Fitting a nanobody to a bacterial M23 family metallopeptidase

The site on this bacterial M23 family metallopeptidase poses a mixed chemical problem. Its strands and loops set aromatic and aliphatic side chains close beside arginines and aspartates, so a binder has to cover nonpolar surface without stranding a charge. All structures and outcomes here are computed, and none has been measured in a laboratory.

Target sequence: MRRRFCRCVLVCVLLTWADPRVVRASCGLNLPPRSTILNEFRRPPCPRCAGQRGIDYATSAGSELVSVARGRVSFAGQVAGTLYVVIDTGSVRVTHGGLQSISVETGEMVAVGQAVGTAGPVTYIGVRRGDWYVDPLACGVRRTRLVAEGDRDPHR

Starting nanobody (VHH): QVQLQESGGGLVQAGGSLRLSCAVSGSVSGIIGMGWYRQAPGKQREFVASIDFSGYTKYRDSVKGRFTISRDNAKNTVYLQMNSLKPEDTAVYYCNAERLLGPFFGYSEDYWGQGTQVTVSS

Co-folded model of the target and the binder:
């Protein structure tokens, strides 16, 4: 039984090997359950076509809405009659939309799971890297086949 | 619904400056971001600069420190100040705007101007 201590040390060393790529692939967002998705991310099929540039979720109206990311609030306010909170993580900007109320201010630091307001019946999560919209489920995944680094079609 | 008209392009010597303007008309409510893209002959359209509804700006690395995007909400106009111009900046420059189509932030479309030619002579 005491020789298992060497196995625990080896397991701990092996666990450090996986973290850089796994973390980047997941983006570290604590997203709502996929079963609550109403509209999934869909890039516009043509340059003048509309697209779903984030994910819409079914939410319980009046419930607490929490940040899916750690970062600084870079915007908290109304756009076209709808309330939004934007969290700047340093690598991506995460937008929460469809709030009934806002409980944070621009410049405030927030943690994952920290309340930022109350939800409407539908809420939105969008992710931008630079001016490139990314699927929140894939969230900044680096790929050679993906033009998500945005050099050729970074915004649309 | 939304129309974009670029102006301020032209011929300039290397090291010179130009200021591009993009006037926005039509249904301007619900615009959540505007930007500039450029396309050289035989190349794909590339991002240059953007400014969103929060005032956050982003630049292509090759233009940082030389180009400045700004917005005048009273005039519904976006500007691109281009300094220290290089022959590599020669392209047609397009104004872009993203407008919400519904009550949710996720559903939007892009509007594009006709473009303005910028030519930087060596």
């Amino acid at each position: 039984m005491r020789r298992r201590f060497c196995r625990c040390v080896l397991v701990c060393v092996l666990l450090t090997w996986a973290d850089p790529r796994v973390v980047r692939a997941s983006c570290g967002l604590n997203l709502p359950p996929r079963s609550t998705i109403l509209n999934e991310f869909r890039r516009p099929p043509c340059p003048r076509c509309a697209g779903q540039r984030g994910i819409d979720y079914a939410t319980s109206a009046g419930s607490e809405l929490v940040s899916v990311a750690r970062g600084r609030v870079s915007f908290a306010g109304q756009v076209a009659g709808t309330l939004y909170v934007v969290i700047d993580t340093g690598s991506v900007r995460v937008t929460h939309g469809g709030l009934q109320s806002i409980s944070v201010e621009t410049g405030e630091m927030v943690a994952v799971g920290q309340a930022v307001g109350t939800a409407g019946p539908v809420t939105y999560i969008g992710v931008r890297r630079g001016d490139w919209y990314v699927d929140p489920l894939a969230c900044g995944v680096r790929r050679t086949r993906l033009v998500a680094e945005g050099d050729r079609d970074p915004h649309r | 619904q939304v129309q974009l008209q670029e102006s301020g392009g032209g011929l300039v010597q290397a090291g010179g400056s130009l200021r591009l303007s993009c006037a926005v008309s039509g249904s301007v409510s619900g615009i959540i971001g505007m930007g500039w893209y450029r396309q050289a002959p035989g190349k794909q359209r590339e991002f240059v600069a953007s400014i969103d509804f929060s005032g956050y700006t982003k630049y292509r690395d090759s233009v940082k420190g030389r180009f400045t995007i700004s917005r005048d909400n009273a005039k519904n106009t976006v500007y691109l100040q281009m300094n220290s111009l290089k022959p590599e900046d020669t392209a047609v420059y397009y104004c872009n705007a993203e407008r919400l189509l519904g009550p949710f932030f996720g559903y939007s479309e892009d509007y594009w101007g006709q473009g303005t030619q910028v030519t930087v002579s060596s």

Residues are numbered sequentially along each chain, not by an antibody scheme. Each mutant is built from the working design, the best so far, and compared with it. Changed residues always belong to the binder, and the partners they contact belong to the target.

1. What does S54I do in CDR2? Result: the mutant comes out far behind in the prediction. Ser54 rests against the target's Phe75, and with isoleucine no reliable binding arrangement emerges. A greasy side chain might seem to suit that ring, but the target's Arg93 is also close, so losing a small polar group may be costly.

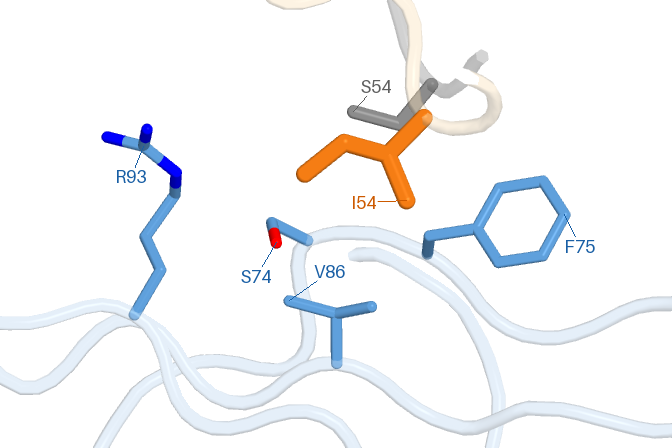
S54I beside the target's Ser74, Phe75, Val86 and Arg93, with the old side chain gray, the new one orange and target residues blue, as in every close-up. Throughout, dashed lines are the polar contacts of just the one model drawn; only those that persist from model to model count as bonds in the text.

2. How does G106D fare in CDR3? Result: it falls far behind, with no dependable predicted complex. Gly106 makes a backbone-to-backbone hydrogen bond with the target's Arg53. Aspartate may crowd that close approach or bring its charge too near the target's Asp56.

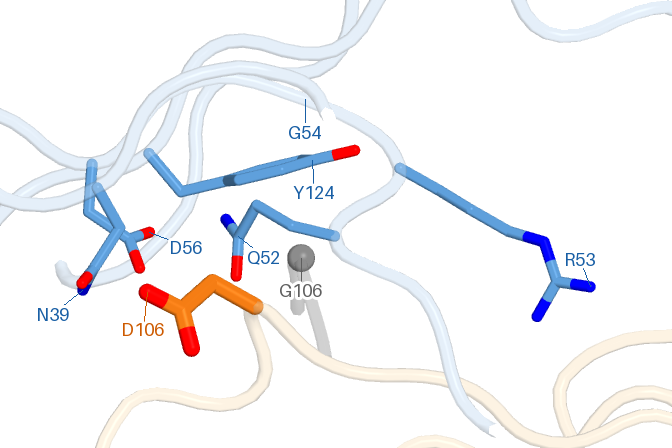
G106D laid onto the earlier design's pose, near the target's Arg53, Asp56 and Tyr124.

3. What follows from K58E/F105D/G106S? Result: the prediction puts this mutant far behind. Lys58 in CDR2 lies against the target's Gly130, while in CDR3 Phe105 meets Tyr124 and Gly106 bonds to Arg53. The mutant reverses a charge, trades a ring for an acid and enlarges the glycine. It cannot be placed with confidence, and the blame cannot yet be divided.

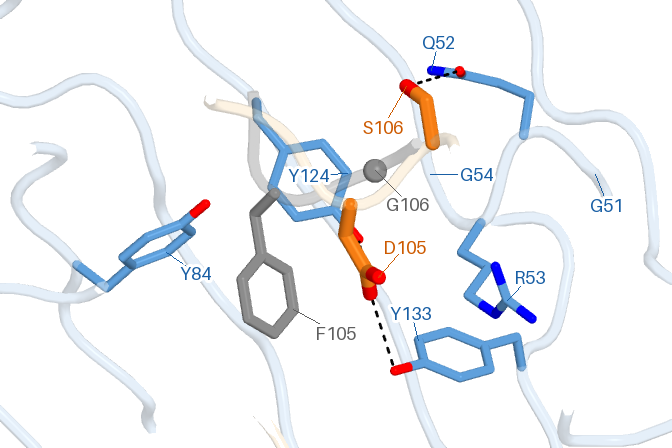
F105D and G106S among the target's Gly51, Arg53, Tyr84 and Tyr124.

4. What about S50N/S54W/Y107M? Result: the mutant lands far behind, without a settled model of the complex. In CDR2, Ser50 only grazes the target's Asp131 and Ser54 touches Phe75; in CDR3, Tyr107 covers Ala50 and Gly51. Tryptophan may be too bulky at 54, though either accompanying change could also be responsible.

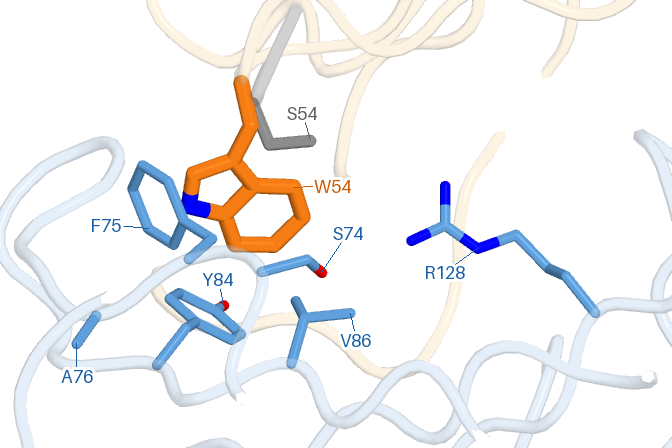
S54W laid onto the earlier design's pose, near the target's Phe75, Val86 and Arg128.

5. What is the effect of F53M in CDR2? Result: this change comes out far behind. Phe53 sits on a nonpolar patch formed by the target's Phe75, Val79 and Val86, whereas the methionine version finds no convincing fit. Methionine is also hydrophobic, so the patch probably rewards the flat, rigid shape of the ring.

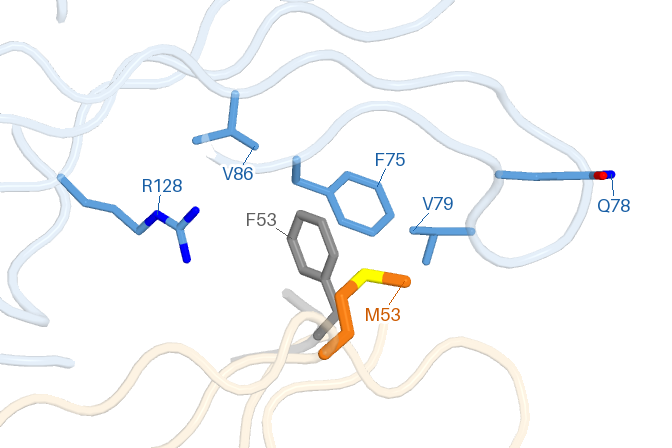
F53M laid onto the earlier design's pose, by the target's Phe75, Val79 and Val86.

6. How does I32W/E109W/D110Q compare? Result: it trails far behind in the prediction, and its placement is uncertain. Ile32 in CDR1 brushes the target's Val79 and Tyr133. In CDR3, Glu109 rests on Ala50, and Asp110 forms salt bridges with Arg53 and Arg156. Neutral glutamine cannot supply that charge pairing, but the added tryptophans may matter as much.

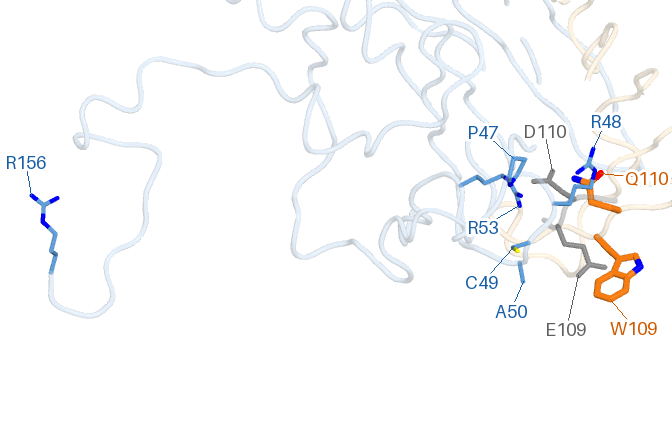
D110Q and E109W near the target's Arg48, Ala50, Arg53 and Arg156.

7. Where does S54V/Y56P/F105L land? Result: far behind, with no trustworthy arrangement. The original CDR2 residues Ser54 and Tyr56 contact the target's Phe75 and Arg93 respectively, and Phe105 contacts Tyr124. The mutant gives up a hydroxyl at 54 and rings at 56 and 105, while proline restricts the backbone. Any of these could hurt.

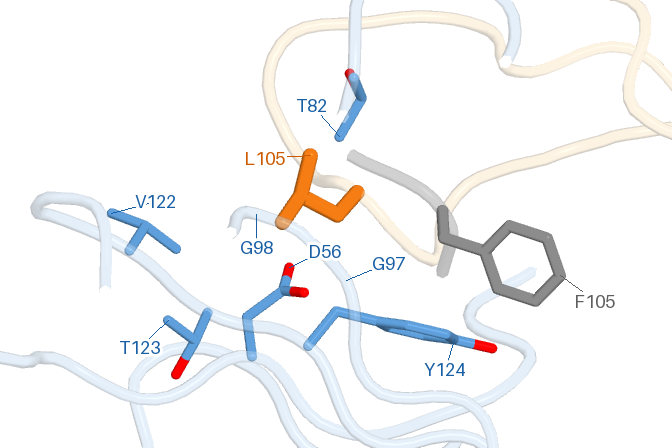
F105L near the target's Asp56, Val122 and Tyr124.

8. What happens with F104L in CDR3? Result: the prediction places it far behind and offers no firm binding geometry. Phe104 only skims the target's Asp56 and Val122, and such light contacts do not explain so large a loss.

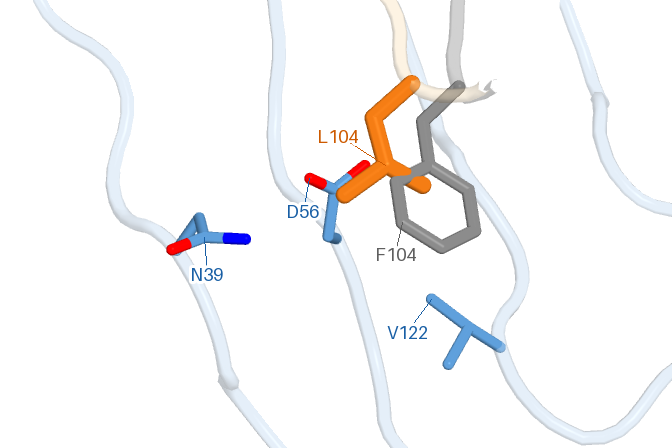
F104L with the target's Asn39, Asp56 and Val122.

9. How does CDR3 respond to E98V/L101F/G106K? Result: the mutant comes out far behind, with its position unresolved. Glu98 forms salt bridges with the target's Arg53 and Arg156 and a hydrogen bond with Tyr133, none of which a valine side chain can make. Leu101 hardly reaches Ala50, and lysine at 106 adds positive charge where glycine bonds to Arg53. The separate effects are unknown.

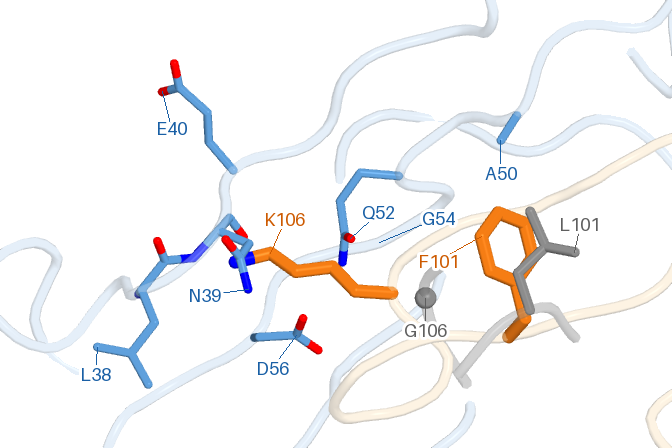
G106K and L101F laid onto the earlier design's pose, near the target's Ala50, Gln52 and Asp56.

10. What does F53W do? Result: it too finishes far behind in the prediction. Tryptophan keeps an aromatic ring where Phe53 meets the target's Phe75, Val79 and Val86, yet yields no credible complex. Taken with methionine, this suggests that the patch is selective for size and shape.

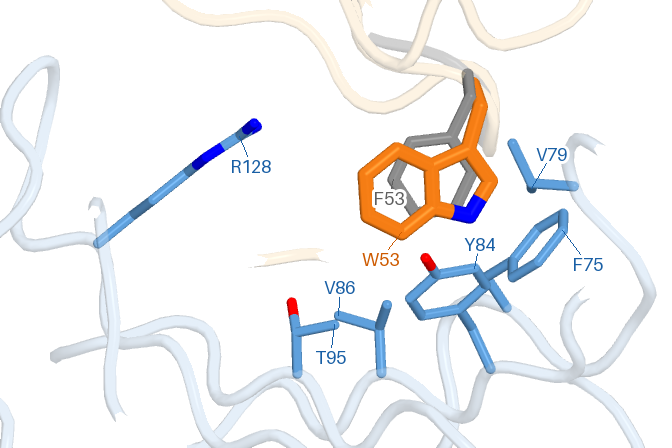
F53W by the target's Phe75, Val79, Tyr84 and Val86.

11. What is the effect of F105D alone? Result: the mutant drops far behind and cannot be reliably positioned. Phe105 lies against the target's Tyr124, and aspartate probably exchanges useful ring contact for a poorly accommodated charge. This change could by itself account for mutant 3, leaving its other changes unjudged.

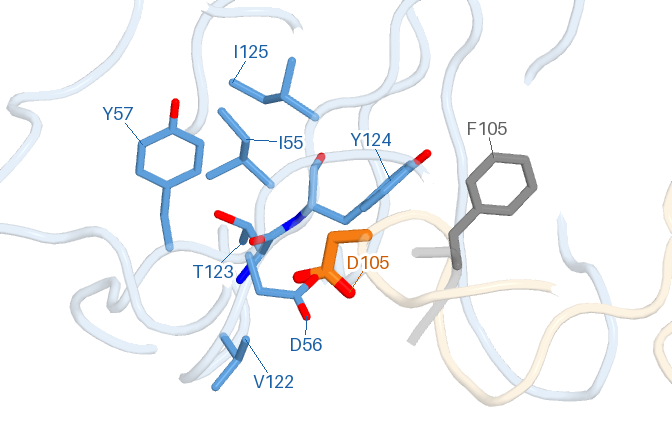
F105D laid onto the earlier design's pose, near the target's Asp56, Val122 and Tyr124.

12. How does I32Y/F53L/E98T fare? Result: it comes out far behind, again without a clear fit, so the starting sequence remains the working design. Ile32 has only glancing contacts, but Phe53 covers the target's nonpolar patch and Glu98 pairs with Arg53 and Arg156. Losing the ring or the acid is a plausible cause, though neither is isolated here.

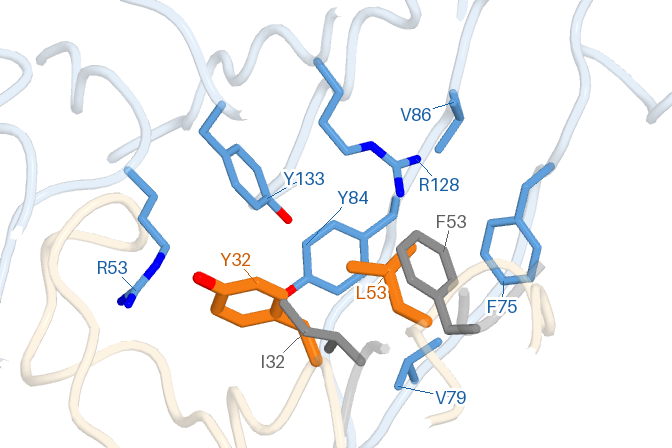
F53L and I32Y among the target's Phe75, Val79, Val86 and Tyr133.

13. What comes of S54T/G106S/S108Y? Result: this mutant comes out ahead in the prediction and becomes the working design. Thr54 keeps a hydroxyl and reaches the target's Val86 as well as Phe75. Ser106 only brushes Ala50, Gly51 and Arg53, giving up glycine's backbone bond. In CDR3, Tyr108 leans on Arg53, replacing serine's hydrogen bonds to Gly51 and Arg53.

The whole binder also shifts. Its Phe104 gains contact with the target's Tyr84 and Gly97, its Lys58 moves from Gly130 to Asp131, and its framework residues Tyr37 and Phe47 leave Asp131. No single change can claim the gain.

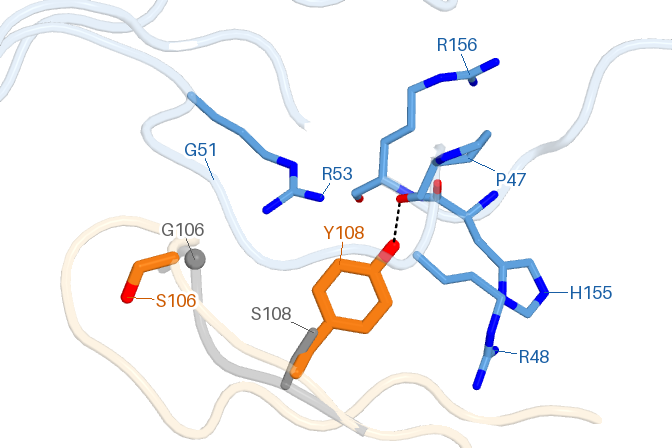
S108Y and G106S, with the old binder laid onto the new pose, near the target's Arg48, Gly51 and Arg53.

14. What does K58T do in CDR2? Result: it comes out about level, and the working design keeps Lys58. Both lysine and threonine touch the target's Asp131, so the positive charge appears to add little in this arrangement.

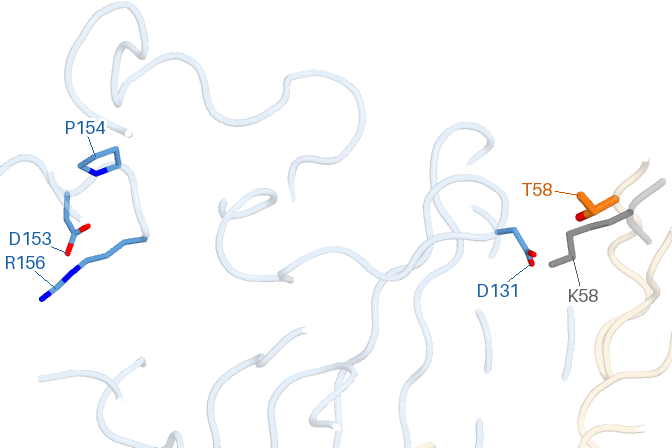
K58T near the target's Asp131, Pro154 and Arg156.

15. How does F105L/Y107R/Y108S compare? Result: the prediction puts it behind, and it is set aside. Phe105 now contacts the target's Tyr84, Thr95 and Tyr124 and hydrogen-bonds through its backbone to Arg53; leucine retains only Tyr124. Arg107 rests on Ala50 as tyrosine does, while Ser108 gives up Arg53 and just grazes Arg48. Elsewhere, the binder's Phe104 gains Thr82 and its Phe53 loses Val86. Reduced packing at 105 is a likely contributor, but is not isolated.

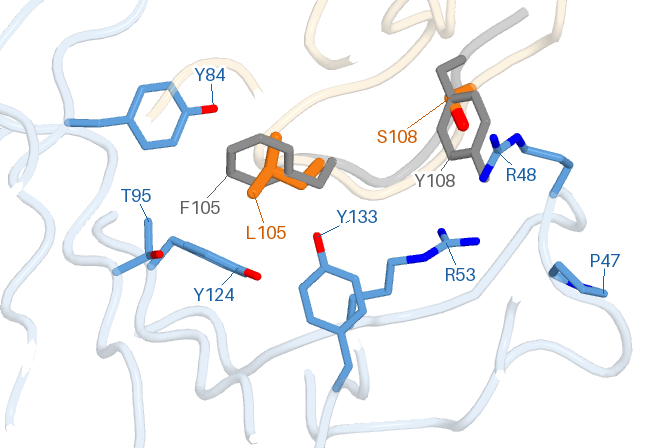
F105L and Y108S with the target's Arg48, Arg53, Tyr84 and Tyr124.

16. And F105L/S106G/Y107R? Result: this combination falls far behind, with no secure placement to replace the contacts of Phe105, Ser106 and Tyr107. It shares F105L/Y107R with mutant 15 but has glycine at 106 and tyrosine at 108. The steeper drop hints that Ser106 matters despite its faint contacts, although the difference at 108 clouds the comparison.

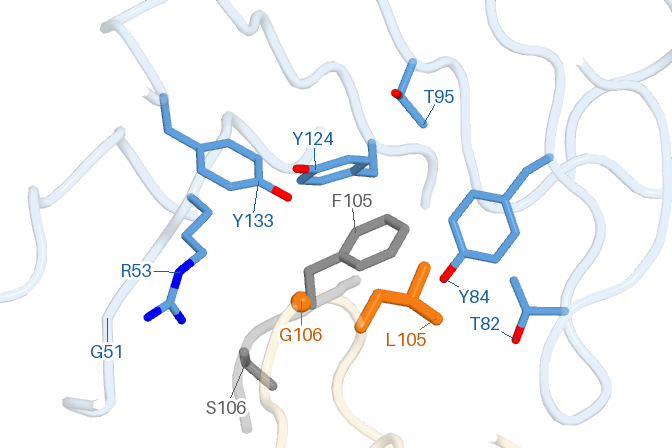
F105L and S106G laid onto the earlier design's pose, near the target's Gly51, Arg53, Tyr84 and Tyr124.

17. What is the effect of T54D? Result: it comes out ahead and is carried forward. Threonine touches the target's Phe75 and Val86; aspartate keeps Phe75 and forms salt bridges with Arg93 and Arg128. The binder's Asp52 loses its bridge to Arg93, and its Tyr37 gains a hydrogen bond to Arg48. Charge pairing probably drives the gain, which fits the poor showing of mutants with isoleucine, valine or tryptophan here.

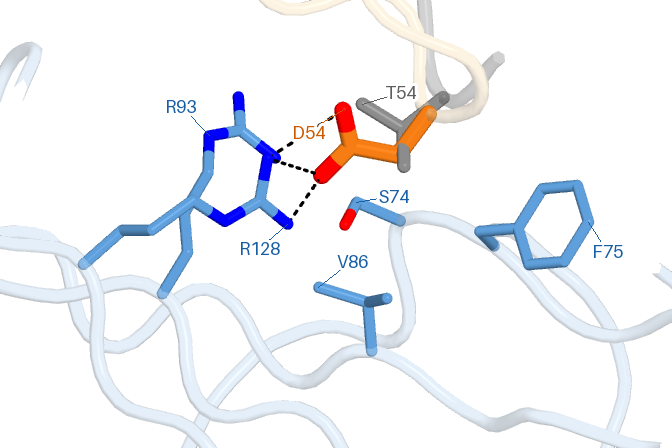
T54D among the target's Phe75, Val86, Arg93 and Arg128.

18. What does Y108S do alone? Result: the mutant moves ahead in the prediction and becomes the working design. Tyrosine's contact with the target's Arg53 gives way to a backbone-to-backbone hydrogen bond with Arg48, perhaps because serine lets the loop settle closer. The binder's Ser29 in CDR1 gains a backbone bond to Ala80, its Lys58 forms a salt bridge with Asp131, and its Tyr37 releases Arg48. This suggests that tyrosine was not the source of the gain in mutant 13, nor serine of the loss in mutant 15.

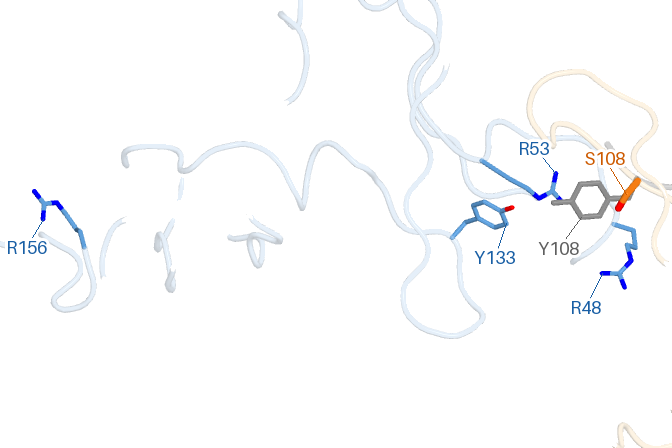
Y108S near the target's Arg48, Arg53, Tyr133 and Arg156.

The best design overall is mutant 18, which differs from the start only by S54D/G106S. It comes out far ahead of the start in the prediction, with a confidently modelled interface.

Final sequence: QVQLQESGGGLVQAGGSLRLSCAVSGSVSGIIGMGWYRQAPGKQREFVASIDFDGYTKYRDSVKGRFTISRDNAKNTVYLQMNSLKPEDTAVYYCNAERLLGPFFSYSEDYWGQGTQVTVSS

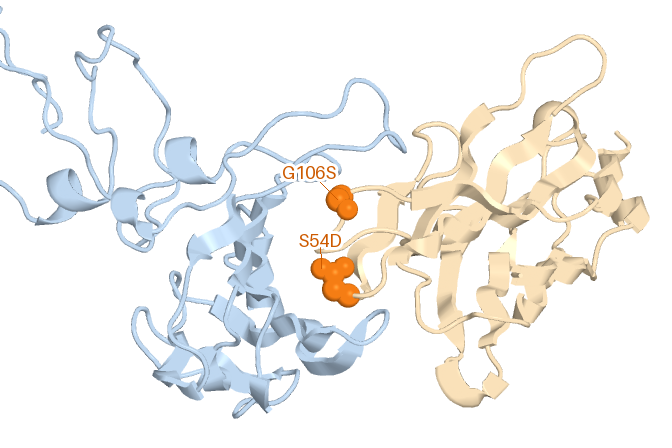
The whole final complex, with the target pale blue, the binder pale orange and the side chains that differ from the start as orange spheres.

What does this target want from a binder? In CDR2, the predictions favor phenylalanine at 53 on the target's Phe75, Val79 and Val86, flanked by aspartates at 52 and 54, both of which pair with Arg93 and Arg128 in the final model. The binder's Tyr56 lies against Arg93 and Gly130, while position 58 appears more tolerant.

In CDR3, they favor phenylalanines at 104 and 105 against the target's Tyr84 and Tyr124. Small serines at 106 and 108 suit the loop running from the target's Arg48 to Arg53, where they make hydrogen bonds involving the backbone. The binder's Glu98 and Asp110 finish paired with Arg48, though neither is tested alone.

The predictions argue against replacing Phe53 with methionine or tryptophan, shrinking Phe104 to leucine, putting a purely greasy side chain at 54, or placing aspartate at 105 or 106. On this arginine-rich surface, an added acid is favored where it can reach a positive partner without displacing a ring or crowding the backbone.